# Designing a minibinder for a glyoxalase-like domain protein

The target is a glyoxalase-like domain protein from Stappiaceae, or possibly one domain of it: MSTHDLDTMQNTQPTVAISLSRIILYVRDVDISACFYSFFFGFKVVRTPTDRLTELVPENGGAHLLLHRAGKAQKLGQASVKLVFDVEDVQAFRKEANKKGLKFGPVHKADGYSFSNAKDPDGNSVQVSSRAYRDQDKGK

The starting design is a 74-residue minibinder: SAEERLIGKRKENFRFMDKLLDVWDSYTPGERKAYGELFIQILKVFLEEHPDHPVLQATGRRLLPEFQAAVAAD

Folding the sequences together gives this model.
């Protein structure tokens, strides 16, 4: 490029799209929750000395979790929200997780997919679901 | 490698478990039971997954009875 695109340097601000990228979880103990989510769901644990939050980075994309130590009087596990993790085979994931000590409830069937629920150490709802994969065959 | 990455995660999991034992008395009896039962099962899985890894075996064999004793005290 002979002109070195000097005109393009005048607009250095990126185009911003808003996304839901991070969820803050209030937890009783950050180390317990970090171990739980890294072990059962494959998160990488990231700690920065100046950051009050511990970040859980997903290996295969998706939302990050931020672990915040709860206040001593703060009641946990009260949210009417579930964290949903995409898995292709809910039965297989559930069987393996139960062996490892995380008790998922019954497998529920829905329109073209399955799901099962469990609780994290603070009583927050977690779900594994094959919903994300039900459309894999529709484009064939 | 995928094996090396998994081993790294297991070492990090052990560090969290050590910290849990350091603050064990700060939990309620219900929390100690739930956390203890969870991590005992995890430690058994670690020992089964890595039978020939001497560091993971030594650490897991140290932590497992510590957690078992901590849960039994309740």
């Amino acid at each position: 490029m002979s002109t070195h695109d000097l005109d393009t340097m005048q607009n250095t601000q990126p185009t911003v799209a808003i996304s839901l990228s991070r969820i803050i979880l209030y937890v009783r103990d950050v180390d317990i929750s970090a171990c739980f989510y890294s072990f059962f769901f494959g998160f990488k644990v990231v700690r920065t000395p100046t950051d009050r939050l511990t970040e859980l980075v997903p290996e295969n994309g998706g939302a990050h979790l931020l672990l915040h130590r709860a206040g001593k009087a703060q009641k946990l596990g009260q949210a009417s929200v579930k964290l949903v993790f995409d898995v292709e085979d809910v039965q297989a994931f559930r069987k393996e997780a139960n062996k490892k000590g995380l008790k998922f409830g019954p497998v529920h069937k829905a329109d073209g997919y399955s799901f099962s629920n469990a609780k994290d150490p603070d009583g927050n709802s977690v779900q594994v679901s094959s919903r994300a994969y039900r459309d894999q065959d529709k484009g064939k | 490698s995928a094996e090396e990455r998994l081993i790294g995660k297991r070492k990090e999991n052990f560090r969290f478990m050590d910290k849990l034992l350091d603050v064990w008395d700060s939990y309620t009896p219900g929390e100690r039971k739930a956390y203890g039962e969870l991590f005992i099962q995890i430690l058994k899985v670690f020992l089964e997954e890595h039978p020939d890894h001497p560091v993971l075996q030594a650490t897991g064999r140290r932590l497992l009875p510590e957690f078992q004793a901590a849960v039994a005290a309740d």

The site centers on a target helix whose Ile32, Cys35, Phe39 and Phe40 form a hydrophobic strip. Acidic Asp29 and Asp31 lie at one end, and the target's Arg47, Glu59 and Lys100 add charge around the rim. The binder meets this surface with two helices and the loop between them. Below, residues belong to the binder unless marked as the target's.

All structures and binding outcomes here come from computation, and none has been measured. Each candidate is built from and compared with the reference, meaning the best design so far.

Candidate 1. Once Glu12His, Lys19Ser and Leu20Phe are in the first helix, predicted affinity is lower. The original residues rest against target Val45, Asp31 and Ile32, respectively. The candidate cannot be placed reliably on the target, so its contacts offer no explanation. The starting design remains the reference.

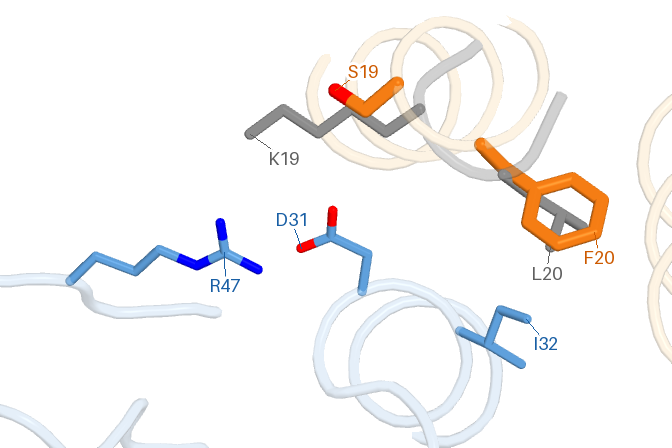
Leu20Phe and Lys19Ser, with old side chains in gray, new ones in orange, and target Asp31, Ile32 and Arg47 in blue. These views use one predicted model apiece and draw its polar contacts as dashes; the description keeps to bonds found in a majority of the models.

Candidate 2. With Phe16Ala and Lys19Arg, the complex is predicted to form more readily. In the first helix, Phe16 spreads across target Asp31, Ala34, Cys35, Val45 and Arg47, whereas alanine touches only Asp31. Arg19 adds a salt bridge to that same aspartate. Removing an awkward ring and pairing the charges may both help, but their effects cannot be separated here. Both substitutions carry forward.

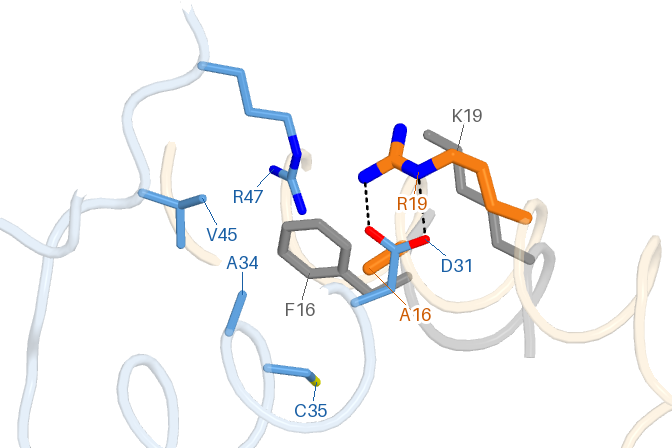
Phe16Ala and Lys19Arg beside target Asp31, Ala34, Cys35, Val45 and Arg47.

Candidate 3. If I had to sum up the prediction for Leu20Ile, it would be "far better". Leucine at this first-helix position contacts target Ile32, while isoleucine reaches both Ile32 and Asp31. The two side chains are the same size, so branching closer to the backbone probably gives a snugger fit. This becomes the reference.

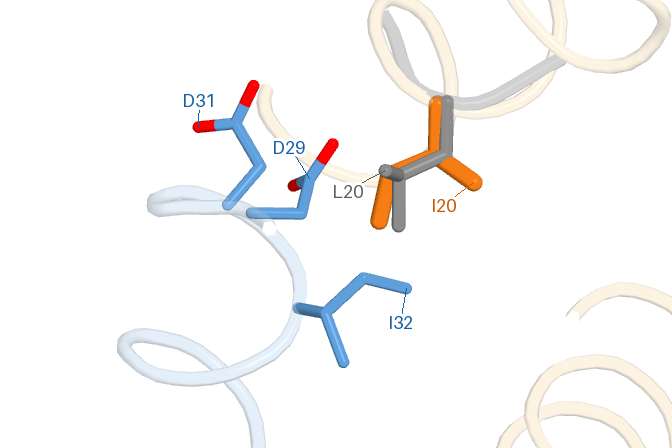
Leu20Ile beside target Asp29, Asp31 and Ile32.

Candidate 4. Once Glu31Gln is in the second helix, expected affinity is essentially unchanged. Both side chains only graze target Arg28, which suggests that the negative charge contributes little. The reference keeps its glutamate.

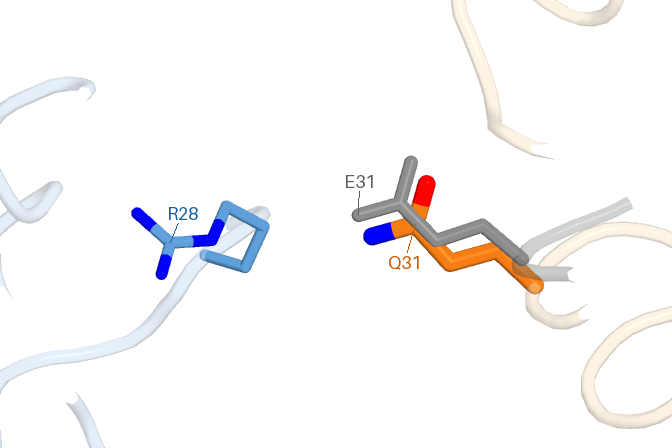
Glu31Gln near target Arg28.

Candidate 5. With Ile20Trp, the modelled complex forms far less readily. Tryptophan hydrogen-bonds to target Asp29 but gives up the packing against target Asp31 and Ile32, and Tyr27 no longer lies against that Asp29. The large ring seems a poor match for the spot, and Ile20 stays.

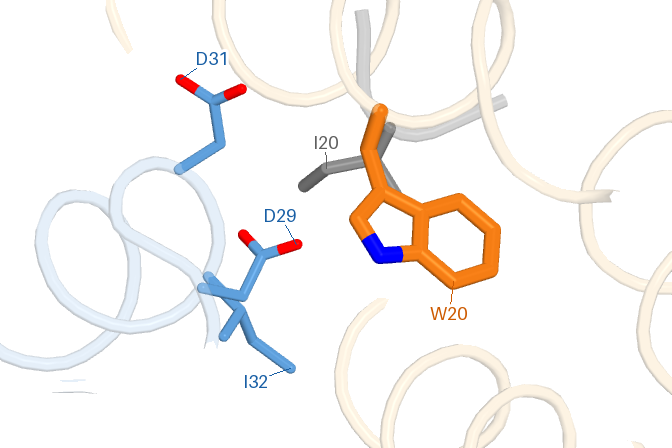
Ile20Trp beside target Asp29, Asp31 and Ile32.

Candidate 6. Summed up briefly, the prediction for Ala16His, Arg19His and Gln41Trp is "far worse". Both histidines hydrogen-bond to target Asp31, but the salt bridge is gone. In the second helix, Gln41 bonds to the backbone of target Lys99 and leans on Lys100, while tryptophan merely brushes them. Any of these changes could be responsible, and none is kept.

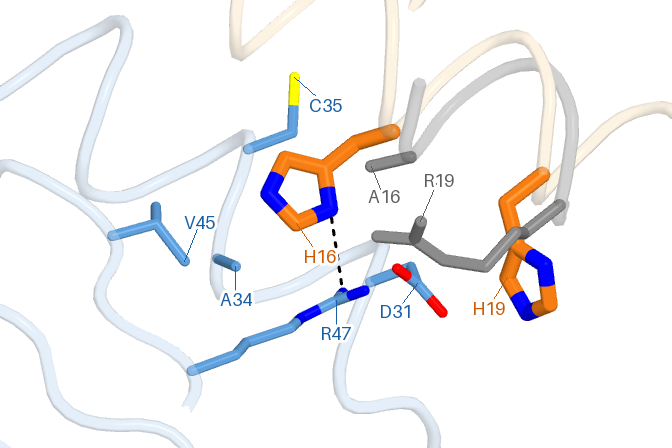
Ala16His and Arg19His near target Asp31, Ala34 and Arg47.

Candidate 7. Once Ile42Met is in the second helix, computed affinity is about the same. Methionine keeps the contact with target Phe39 and extends to Cys35, while Arg19 loses its packing against target Asp31. Either hydrophobic side chain appears to suit the strip, and the reference stands.

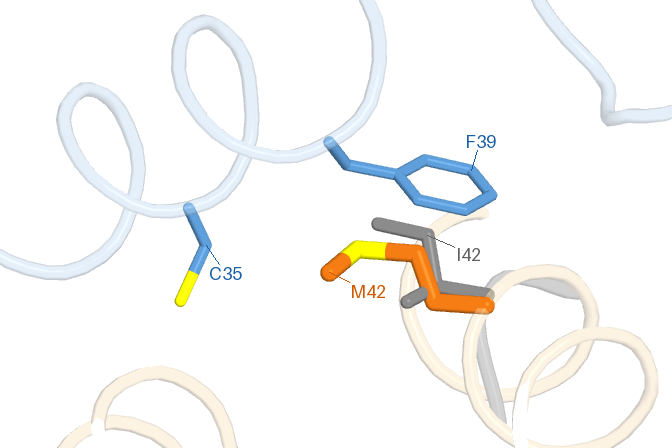
Ile42Met beside target Cys35 and Phe39.

Candidate 8. With Glu12Asn and Arg19Leu, the complex is expected to form much less readily. Asn12 retains little of glutamate's contact with target Val45. Leu19 still touches target Asp31 but cannot pair with its charge. The lost salt bridge is a plausible cause, though position 12 may share the blame. Both substitutions are dropped.

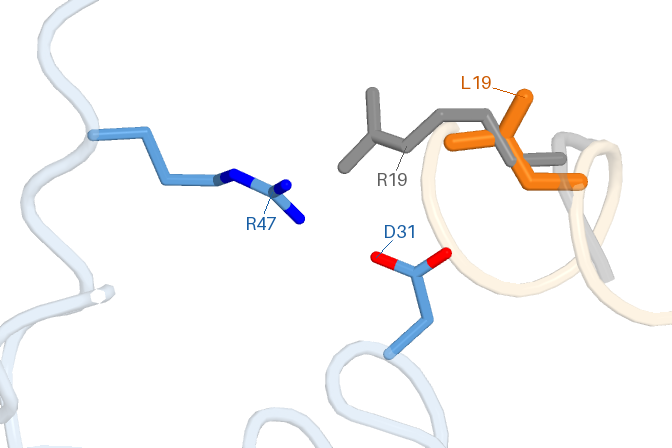
Arg19Leu beside target Asp31 and Arg47.

Candidate 9. My short summary of the prediction for Ala16Tyr is "much worse". Beyond alanine's contact with target Asp31, tyrosine reaches Ala34, Cys35 and Val45, much as the original phenylalanine does. More contact need not mean a better fit, and a rigid ring here may keep the helix from settling. Alanine stays.

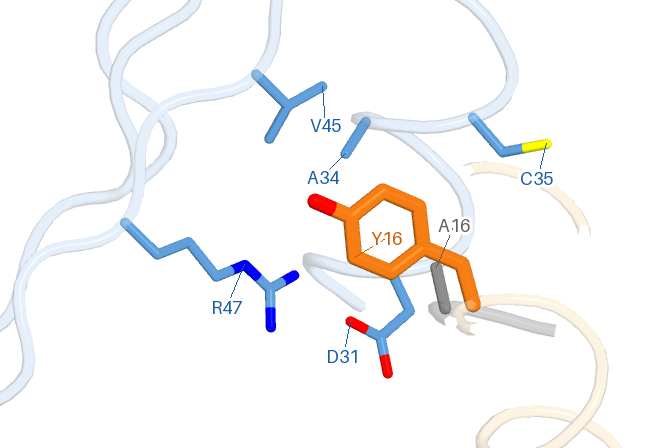
Ala16Tyr among target Asp31, Ala34, Cys35, Val45 and Arg47.

Candidate 10. Once Tyr27Thr and Tyr35Phe are in the sequence, predicted affinity is far lower. In the reference, the loop's Tyr27 lies against target Asp29 and hydrogen-bonds to it, while the second helix's Tyr35 covers target Ile32. Threonine may be too short, or Tyr35's hydroxyl may matter, but without a dependable pose these are guesses. Both tyrosines stay.

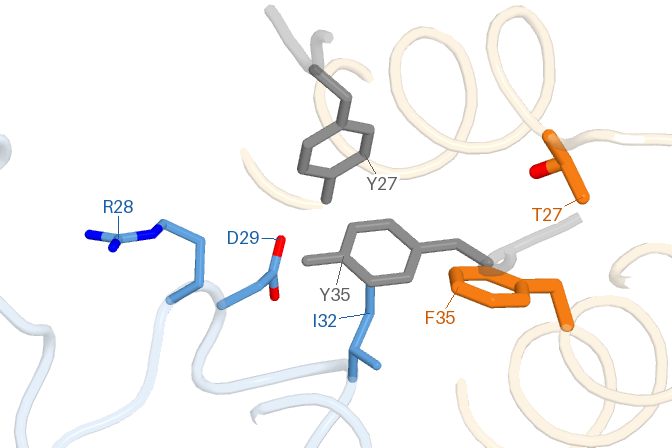
Tyr35Phe and Tyr27Thr with target Arg28, Asp29 and Ile32.

Candidate 11. With Tyr27Met, Phe39Tyr and Ile42Val, the complex is predicted to form far less readily. The substitutions remove a hydrogen-bond partner for target Asp29, add a hydroxyl to the ring facing target Ile32 and Cys35, and shorten a side chain resting on target Phe39. The new arrangement is too uncertain to show which matters, and the reference holds.

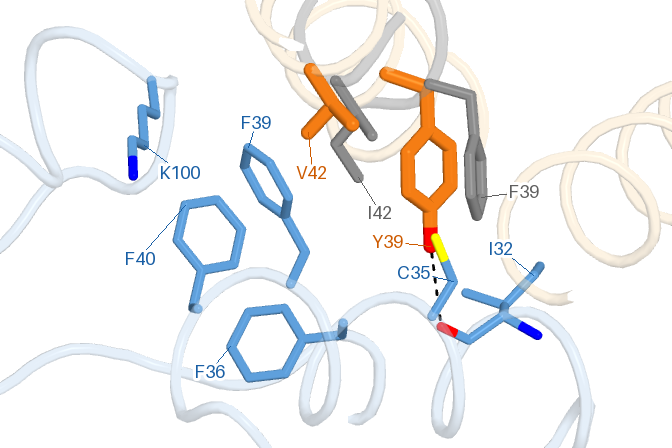
Phe39Tyr and Ile42Val with target Ile32, Cys35, Phe39 and Phe40.

Candidate 12. In a word, the prediction for Glu31Lys and Glu49Asp is "neutral". These second-helix glutamates only skim target Arg28 and Lys100. Their replacements each sit near a like charge, Lys31 by target Arg28 and Asp49 by target Glu96. Water may screen the repulsion at these edges. Neither substitution is adopted.

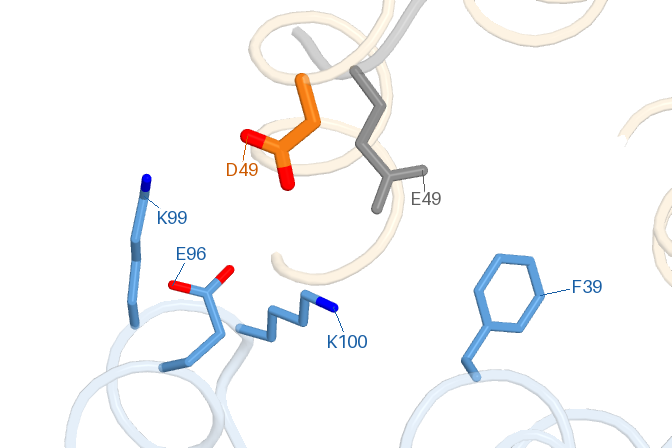
Glu49Asp near target Glu96, Lys99 and Lys100.

Candidate 13. Once Arg5Lys and Ala16Glu are in the first helix, modelled affinity is much lower. Neither residue at position 5 holds a steady contact. Glu16 loses alanine's contact with target Asp31, and Lys9 stops packing against target Gly42 and Lys44. Repulsion between Glu16 and the aspartate is a reasonable suspect, though it is not tested alone. The reference is unchanged.

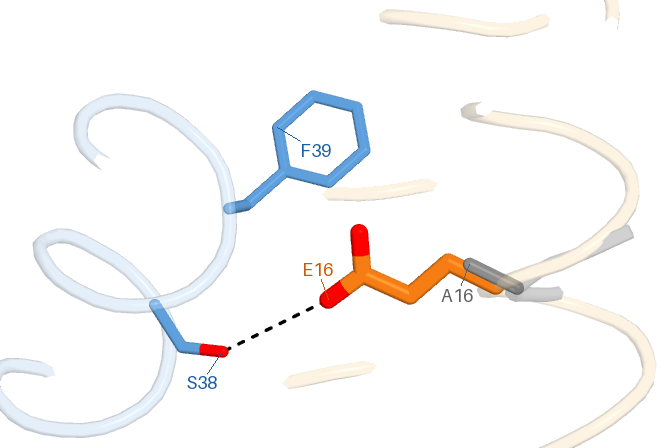
Ala16Glu with target Ser38 and Phe39, the old binder laid onto the new pose.

Candidate 14. With Lys9Met, the computed complex forms about as readily. This first-helix lysine bonds to the backbone of target Gly42 and pairs with Glu59. Methionine does neither but still lies along target Gly42 and Lys44. Arg5 picks up the backbone bond, which may compensate. Lys9 is retained.

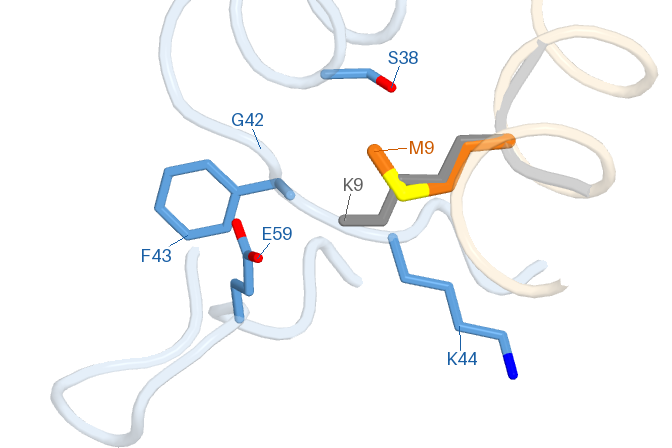
Lys9Met beside target Gly42, Phe43, Lys44 and Glu59.

Candidate 15. If I had to give Arg10Phe one word, the predicted verdict would be "neutral". Arginine in this first-helix position hardly reaches target Ser38 and Phe39, whereas phenylalanine settles against the latter. Meanwhile, Lys9 loses contacts with target Gly42 and Lys44, perhaps cancelling the gain. The reference stands.

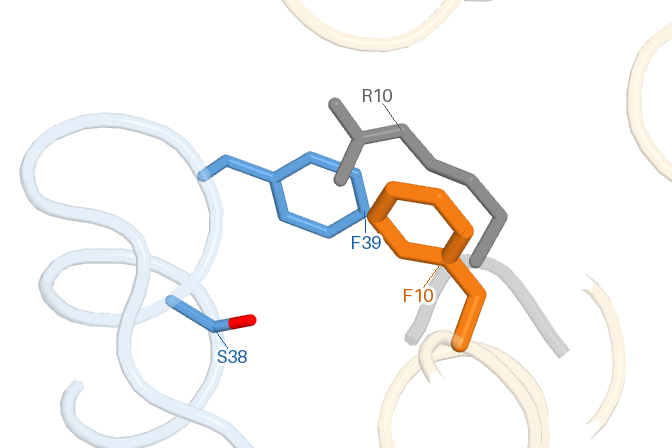
Arg10Phe beside target Ser38 and Phe39.

Candidate 16. Once Lys9Tyr, Asn13Met and Glu31Asp are in place, expected affinity is little changed. Tyr9 gives up the salt bridge to target Glu59 but adds a bond to the backbone of target Lys44. One turn along, Met13 exchanges a hydrogen bond to target Ser38 for broader packing across Cys35, Ser38 and Phe39. Position 31 still only grazes target Arg28. The trades may balance, and none carries forward.

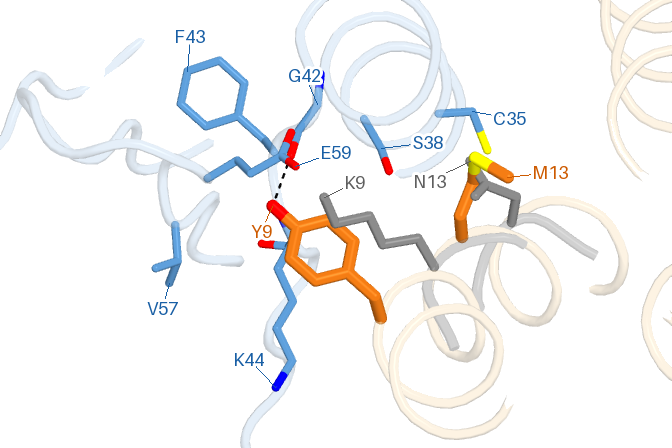
Lys9Tyr and Asn13Met with target Cys35, Ser38, Gly42, Lys44 and Glu59.

Candidate 17. With Leu6Ile, Phe39Met and Phe46Ile, the complex is predicted to form more readily. Position 6, in the first helix, has no lasting target contact either way. In the second helix, Met39 inherits the contacts with target Ile32 and Cys35, and Ile46 the one with target Phe39. Ile42 now reaches target Phe40, while Gln41 shifts its bond from the backbone of target Lys99 to that of Lys100. Slimmer side chains may seat the helix better, but no single substitution can take the credit. All three enter the reference.

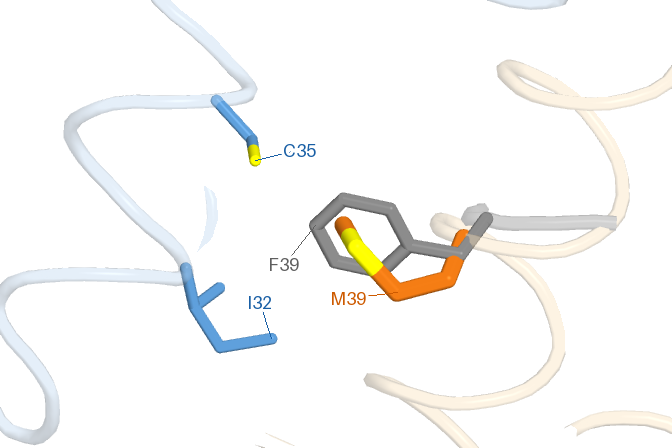
Phe39Met beside target Ile32 and Cys35.

Candidate 18. My one-word summary of the prediction for Asn13Gln and Ala16Met is "neutral". Gln13 keeps the contact with target Cys35, adds Phe39 and hydrogen-bonds to Ser38. Met16 extends beyond target Asp31 to Ala34 and Cys35, while Lys9 and Glu12 lose some packing. At least alongside Gln13, position 16 seems to accept a longer side chain that is flexible and uncharged. The reference holds.

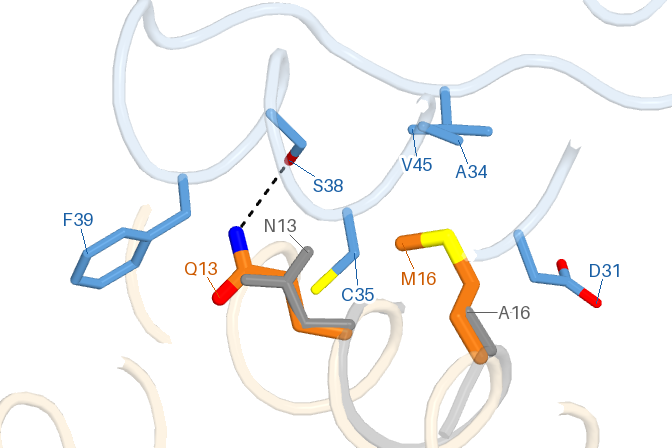
Asn13Gln and Ala16Met with target Asp31, Ala34, Cys35, Ser38 and Phe39.

The best design overall is candidate 17, which carries Leu6Ile, Phe16Ala, Lys19Arg, Leu20Ile, Phe39Met and Phe46Ile. It is predicted to bind far better than the start, and its interface is modelled with confidence.

Its sequence is: SAEERIIGKRKENFRAMDRILDVWDSYTPGERKAYGELMIQILKVILEEHPDHPVLQATGRRLLPEFQAAVAAD

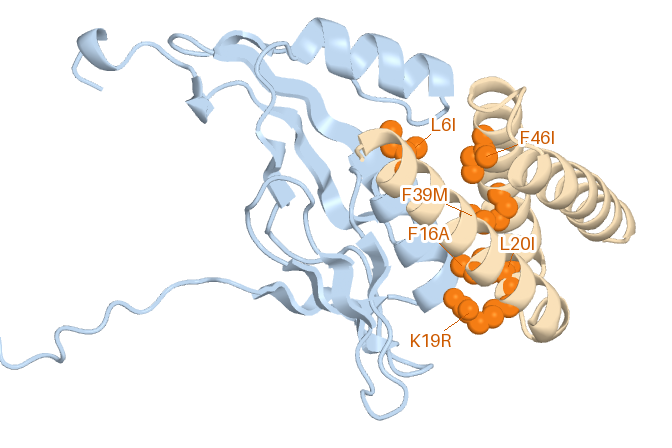
The final complex, with the target in pale blue, the binder in pale orange and side chains that differ from the start as orange spheres.

So what does this target want? Around its Asp29, Asp31 and Ile32, the predictions favor isoleucine at binder position 20, the clearest single gain, together with a small alanine at 16 and a salt-bridging arginine at 19. They also favor keeping Tyr27 and Tyr35, although neither is changed alone. Along the hydrophobic strip, they favor nonaromatic, hydrophobic side chains: Met39 and Ile46 as a pair, with isoleucine or methionine at 42. Beside these, Gln41 supplies a hydrogen bond to the target's backbone.

Positions 9, 10, 13, 31 and 49 appear more forgiving. The predictions argue against aromatic rings at 16 and 20 and, on the weaker evidence of combined substitutions, against an acid at 16 or losing the positive charge at 19.